# Tuning a nanobody against an HMA domain-containing protein

The target, an HMA domain-containing protein or one domain of it: METLDHIHVFKTNLGLVCPNCEVHKLLDALDEISDWNVDCEDVDCVLRVVSEKLRPTTIINIIKSFGYECAELQ

The starting nanobody (VHH): QVQLVESGGGLAQAGGSLRLSCAASGRISLTIYTAWFRQPPGKEREFVAAGFRFDGDTYYADSVKGRFTISRDNAKNTVYLQMNSLKPEDTAVYYCAANTRGSPDYEYYYDYWGQGTQVTVSS

Co-folded model of the target and the binder:
Amino acid sequence: METLDHIHVFKTNLGLVCPNCEVHKLLDALDEISDWNVDCEDVDCVLRVVSEKLRPTTIINIIKSFGYECAELQ
Amino acid sequence: QVQLVESGGGLAQAGGSLRLSCAASGRISLTIYTAWFRQPPGKEREFVAAGFRFDGDTYYADSVKGRFTISRDNAKNTVYLQMNSLKPEDTAVYYCAANTRGSPDYEYYYDYWGQGTQVTVSS
């Protein structure tokens, strides 16, 4: 029962500009992320990241490094 | 394109310390790890230490663990390698490298490399 602990969900303002080439490229390039997606039709632009190793705060730092907002959804 | 410039190499006595710097410039937004590799005389280049750009995670080769410390100054886009308790076997050319994908310690994933700085440790 470990798969649910590896799914991290965030409210963002990534918007319909996802695929932003840089943030998309970075998320695809991290071996620590096994899967990710953004629900661009959600008003919260929900980002889902599947990772065993990355903590939510680290994912927030990644997203913020591109100038976006990002906060954990529980 | 990412440019990396090492500095701080030189001569040290066994038991001494040196601090290496790696200043990064250019398109650093996609870099993930910044690492130090070293090539001892007559040997293959080997991993020394790496830092993850987005948090404080660090990785060390067993041979330097507890003696070397990697750190980062995000305002200056500079990564440091503090080398303490130096041994003659630490003598090598030290390279700074950055990757845009993959793992922290696998040399094949590092696409950007500095020119190297010589560290020589005498007994």

The site is largely helical, comprising target E22, K25, L26, A29, T58, N61, I62, S65 and F66, with target L30, D31, E32, L54 and R55 in loops. Numbering runs sequentially along each chain, not by an antibody scheme.

In the binder's CDR1, R27 forms a salt bridge and S29 a hydrogen bond with target E22, while L30 and I32 supply hydrophobic packing and Y33 reaches target E32. Binder F52, F54 and D55 in CDR2 and G102 in CDR3 complete the starting interface. All structures and changes in binding here come from computation, not measurement.

## L30G + R101Y

What happens when a CDR1 leucine becomes glycine and a CDR3 arginine becomes tyrosine?

Result: The modelled interface deteriorates, so the starting design remains the current lead. Binder L30 rests against target E22, K25 and F66, whereas glycine only grazes target L26. Tyrosine at 101 sits more closely against target A29 than arginine does. The lost leucine packing probably outweighs that gain, though the substitutions are not tested separately.

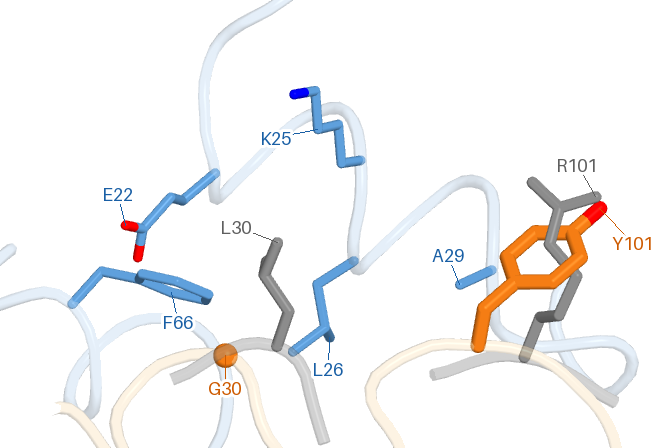
L30G + R101Y near target E22, K25, L26, A29 and F66, with old side chains gray, new ones orange and target residues blue. Each close-up shows one of several predicted models, with close polar atoms joined by dashes; the text goes by what most predictions agree on, which may be fewer bonds.

## D55L

How does leucine fare in place of this CDR2 aspartate?

Result: The substitution is computed to be strongly unfavorable. Binder D55 lies against target T58 and hydrogen-bonds to it, but with leucine the nanobody cannot be placed reliably. Leucine's side chain cannot accept a hydrogen bond, suggesting that packing alone is not enough here.

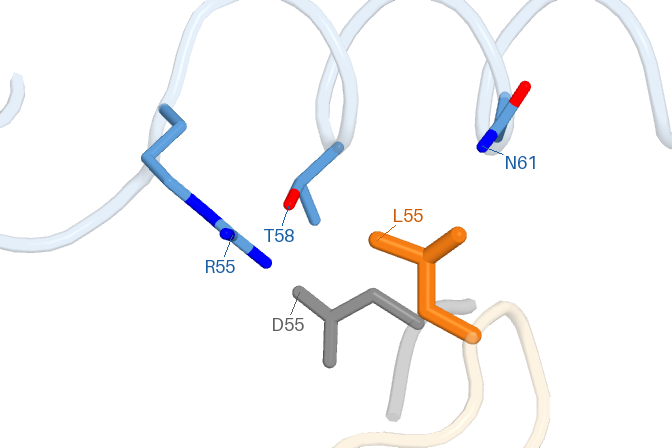
D55L beside target R55, T58 and N61.

## Y33I + F54Y

What if CDR1 trades a tyrosine for isoleucine while a CDR2 phenylalanine gains a hydroxyl?

Result: The modelled interface deteriorates sharply. In the current lead, binder Y33 hydrogen-bonds to target E32. Binder F54 nestles among target L26, I62 and S65, with a backbone hydrogen bond to N61. The candidate's binding mode is uncertain. Losing a hydroxyl at 33 or bringing one into the largely nonpolar patch around 54 could be responsible.

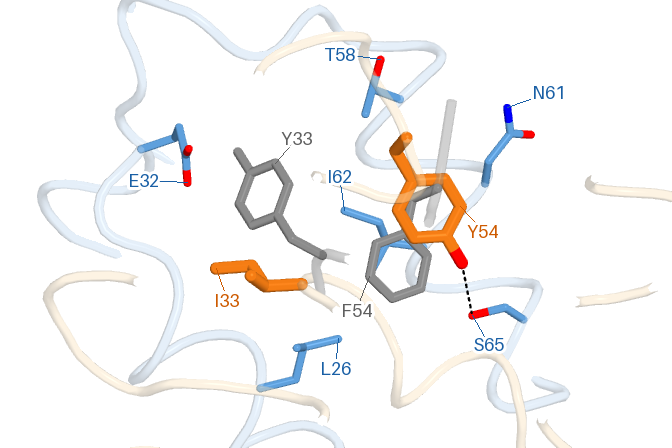
Y33I + F54Y with target L26, E32, T58, N61, I62 and S65.

## L30S + D55G

How do smaller residues in both CDR1 and CDR2 perform?

Result: This pair is computed to be highly unfavorable, and no dependable arrangement of the complex emerges. Serine offers little of the surface that binder L30 lays against target E22, K25 and F66, and glycine has no side chain to bond with target T58. Either loss may matter.

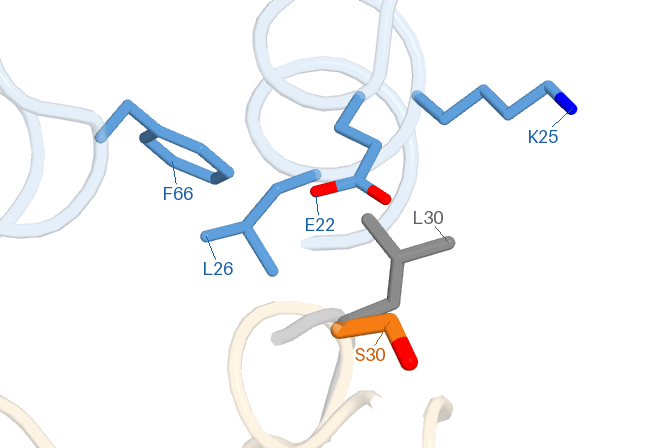
L30S beside target E22, K25, L26 and F66.

## G56D + G102S

What follows when glycines in CDR2 and CDR3 acquire polar side chains?

Result: The modelled interface improves, and this candidate becomes the current lead. Binder G102 offers only a backbone-to-backbone hydrogen bond with target A29. Serine hydrogen-bonds to the backbones of target A29 and D31 and to E32, and also fits against D31. Position 56 makes no lasting contact before or after.

Elsewhere, binder S29 gains packing with target F66, and binder L30 with target L26. Binder Y33 loses its bond to target E32, and binder F52 its packing with target L54. A small hydroxyl suited to this polar loop is the likeliest explanation, but D56 may contribute.

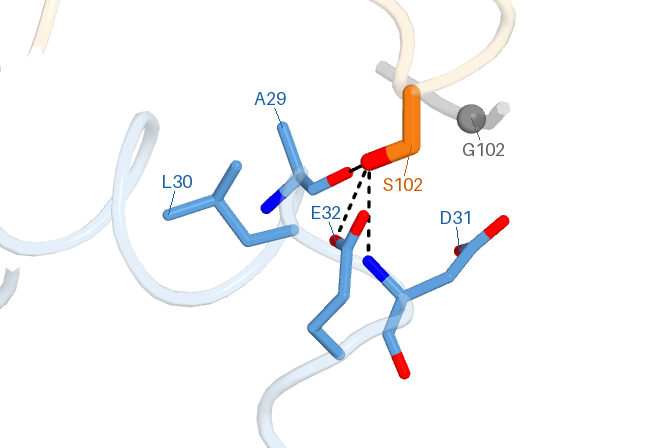
G102S beside target A29, L30, D31 and E32.

## L30K

What does lysine do in place of the CDR1 leucine?

Result: The modelled interface deteriorates greatly. Leucine lies along target E22, K25 and L26, while lysine finds no stable partner, even with acidic E22 nearby. Together with the glycine and serine candidates, this points to a need for hydrophobic bulk at binder position 30.

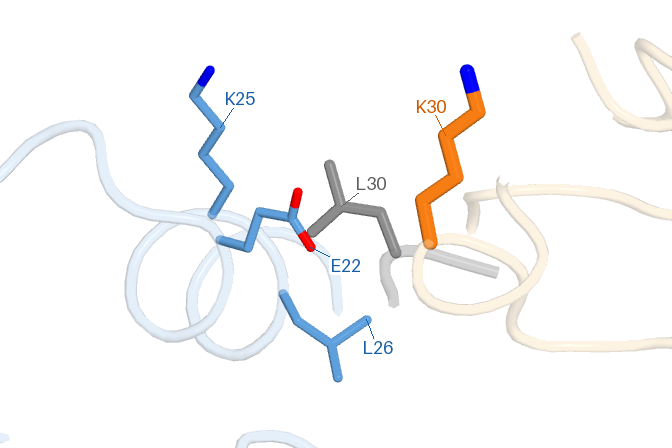
L30K beside target E22, K25 and L26.

## S103K

What does lysine do in place of a CDR3 serine?

Result: The substitution is computed to be favorable and joins the current lead. Binder S103 has no consistent contact, but lysine reaches target D31 and forms a salt bridge. Its length and positive charge appear to suit this acidic loop, with no existing contact sacrificed.

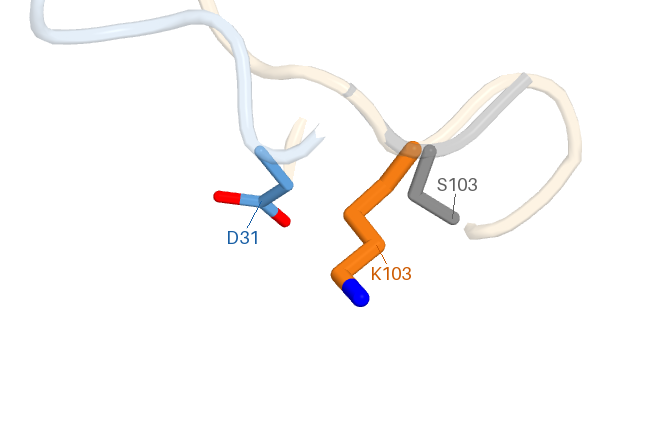
S103K beside target D31.

## Y33E + D55S

Suppose CDR1 gains an acid while CDR2 gives one up: how does the design respond?

Result: The combination is computed to be very unfavorable, leaving the binder's placement in doubt. By now binder Y33 only brushes target E32, while binder D55 has a salt bridge to target R55 alongside its contacts with T58. Serine cannot keep that charge pairing, and glutamate at 33 may repel target E32.

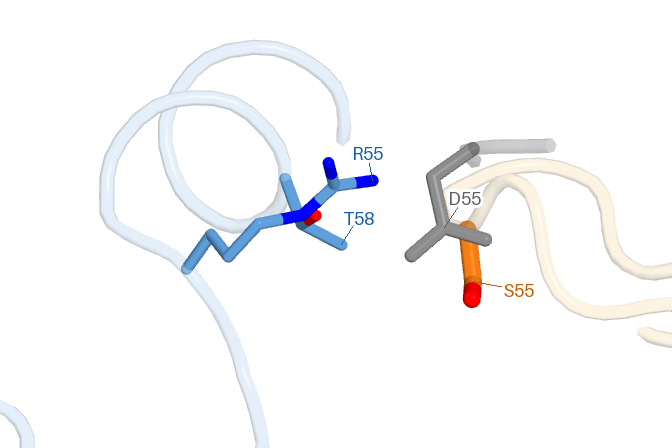
D55S, laid onto the earlier design's pose, with target R55 and T58.

## T31L + D56W

What comes of larger, more hydrophobic residues in CDR1 and CDR2?

Result: The modelled interface deteriorates. Binder T31 and D56 make glancing contact with target L26 and R55, respectively, and neither replacement engages the target steadily. Binder S29 also loses its packing with target F66. The added hydrophobic surface seems to find nothing to cover.

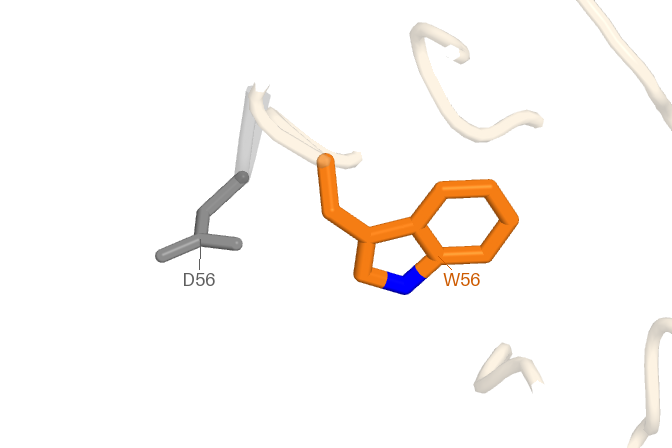
D56W, with no target residue close enough to draw.

## F54V

How does valine compare with the CDR2 phenylalanine?

Result: It is computed to be far less favorable. Binder F54 spans target L26, N61, I62 and S65, and with valine the model settles on no trustworthy complex. Valine is also hydrophobic, so the ring's size and reach are probably what this patch requires.

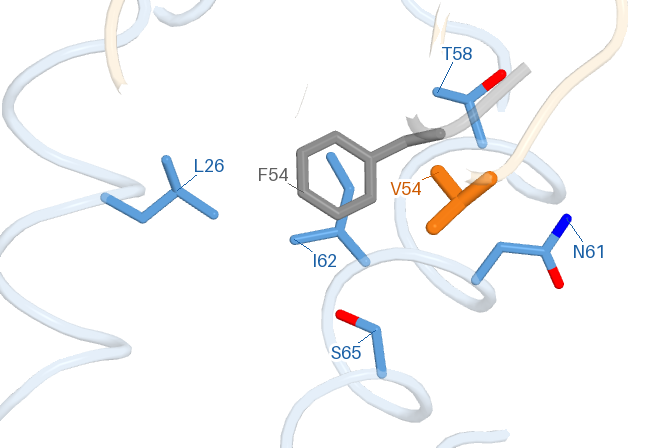
F54V with target L26, T58, N61, I62 and S65.

## D55P + S102L

What is the effect of proline in CDR2 together with leucine in CDR3?

Result: The modelled interface deteriorates severely, and the new contacts cannot be assigned with confidence. Proline lacks the carboxylate that binder D55 presents to target R55 and T58, and it restricts the backbone. Leucine lacks the hydroxyl that binder S102 offers near target A29, D31 and E32. Both are plausible causes.

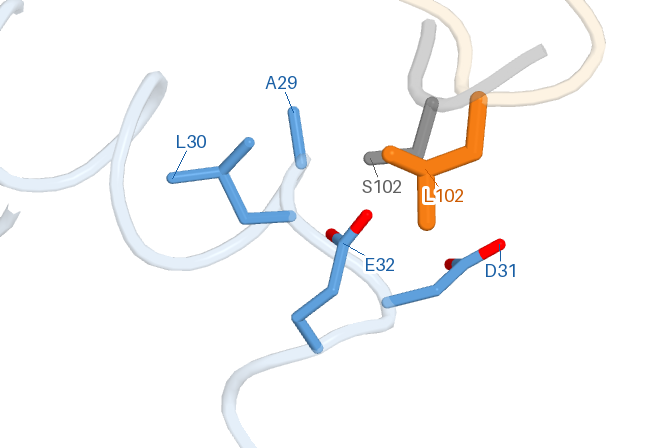
S102L, laid onto the earlier design's pose, with target A29, L30, D31 and E32.

## R53G + S102G

What if a CDR2 arginine becomes glycine and CDR3 position 102 returns to glycine?

Result: The pair is computed to be strongly unfavorable, with no reliable bound arrangement. The reversion removes the serine side chain from the target's D31 and E32 loop. Yet the starting design docks with G102, so R53G may matter too. Although binder R53 only skims target S65, glycine there could loosen the loop carrying binder F54 and D55.

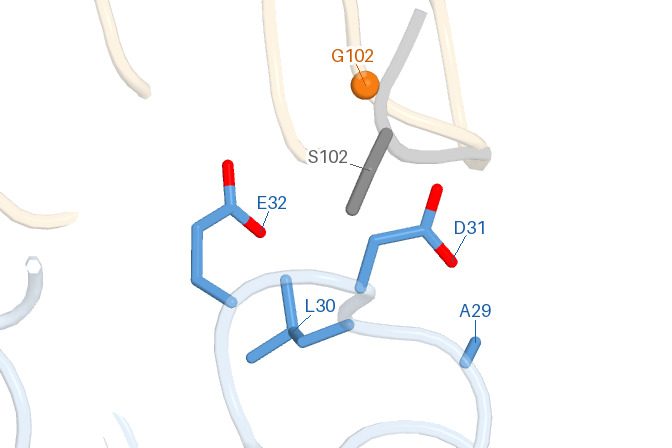
S102G beside target A29, L30, D31 and E32.

## Y108R + D111A

How does the design respond to a more positive far end of CDR3?

Result: The modelled interface deteriorates. Neither position holds a contact with the target before or after, and binder F52 even gains packing with target T58. The contacts do not explain this outcome.

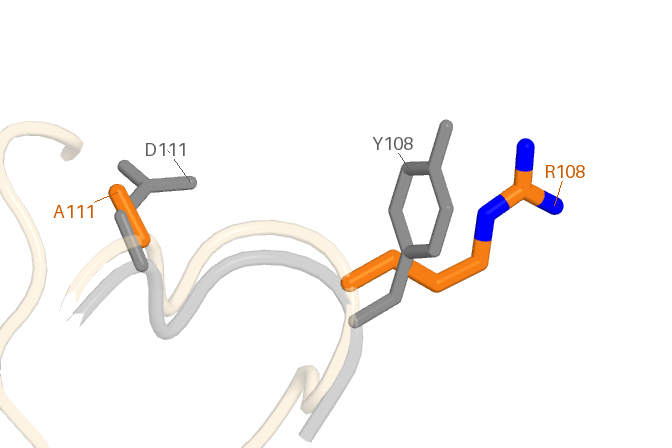
Y108R + D111A, with no target residue near enough to show.

## S102Y

What happens when tyrosine supplies the hydroxyl at this CDR3 position?

Result: The substitution is computed to be highly unfavorable. Tyrosine still leans on target D31 but loses serine's hydrogen bonds to target A29, D31 and E32. Binder F52 regains packing with target L54, without making up the difference. The hydroxyl apparently needs to sit close to the binder's backbone.

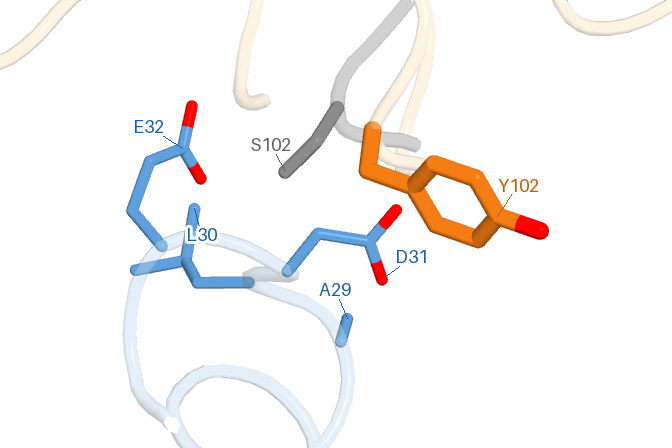
S102Y beside target A29, L30, D31 and E32.

## D57T + T100E

What comes of removing an acid from CDR2 and adding one to CDR3?

Result: The modelled interface improves, and both substitutions enter the current lead. Binder position 57 has no persistent contact in either form, and position 100 just brushes target A29 as threonine or glutamate. These contacts reveal neither the reason for the gain nor which substitution supplies it.

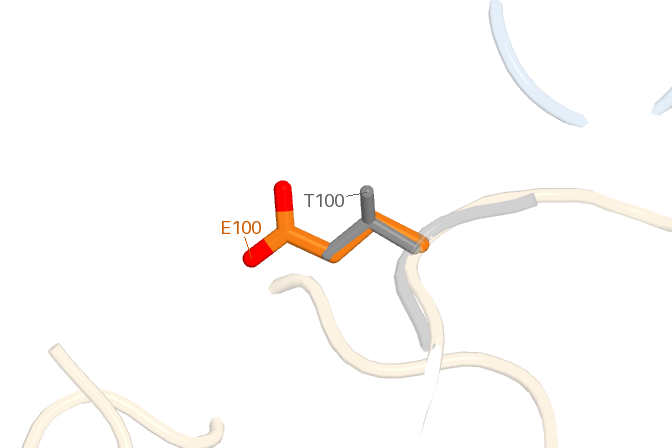
T100E, with no target residue close enough to draw.

## D105F

How does phenylalanine fare in place of a CDR3 aspartate?

Result: The modelled interface is essentially unchanged, and the current lead keeps D105. Neither side chain engages the target steadily, which may be why such different chemistry is tolerated.

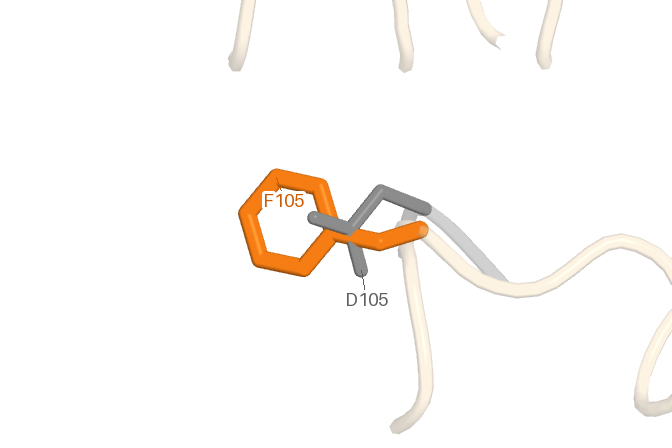
D105F, with no target residue near enough to show.

## The design with G56D + D57T + T100E + G102S + S103K

The best design overall: QVQLVESGGGLAQAGGSLRLSCAASGRISLTIYTAWFRQPPGKEREFVAAGFRFDDTTYYADSVKGRFTISRDNAKNTVYLQMNSLKPEDTAVYYCAANERSKPDYEYYYDYWGQGTQVTVSS

It is computed to be far more favorable than the starting nanobody, and its interface is predicted with confidence. In this model binder D56, initially without a partner, joins D55 in forming a salt bridge with target R55.

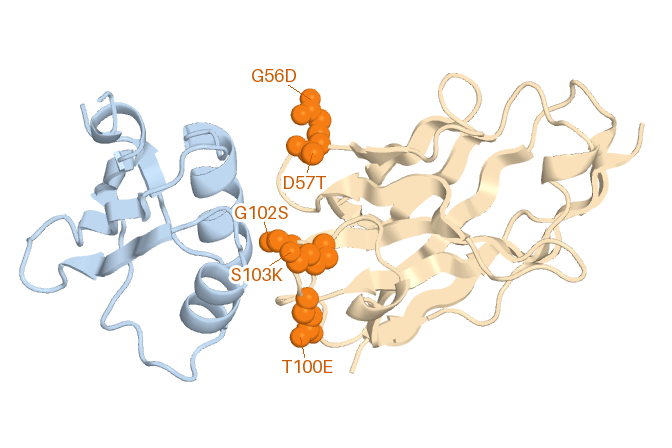
The whole final complex, target pale blue and binder pale orange, with side chains that differ from the start as orange spheres.

## What this target wants from a binder

The predictions favor a hydrophobic center with well-placed polar groups around it. Binder L30 and I32 cover the target surface around L26, binder F52 meets target L30 and T58, and the large ring of binder F54 spans target L26, N61, I62 and S65. Single substitutions support leucine at 30 and phenylalanine at 54, while I32 and F52 are untested.

Around that center, the models favor aspartate at binder 55 for target R55 and T58, a small hydrogen-bonding serine at 102 for target A29, D31 and E32, and a long, positive lysine at 103 for target D31. Binder D56 also pairs with target R55, and binder R27 and S29 with target E22, though their individual value is not isolated.

The predictions argue against shrinking or charging binder position 30, shrinking 54, removing the acid at 55 or putting bulk at 102. Extra hydrophobic surface brings no predicted gain in the candidates where it fails to reach the target.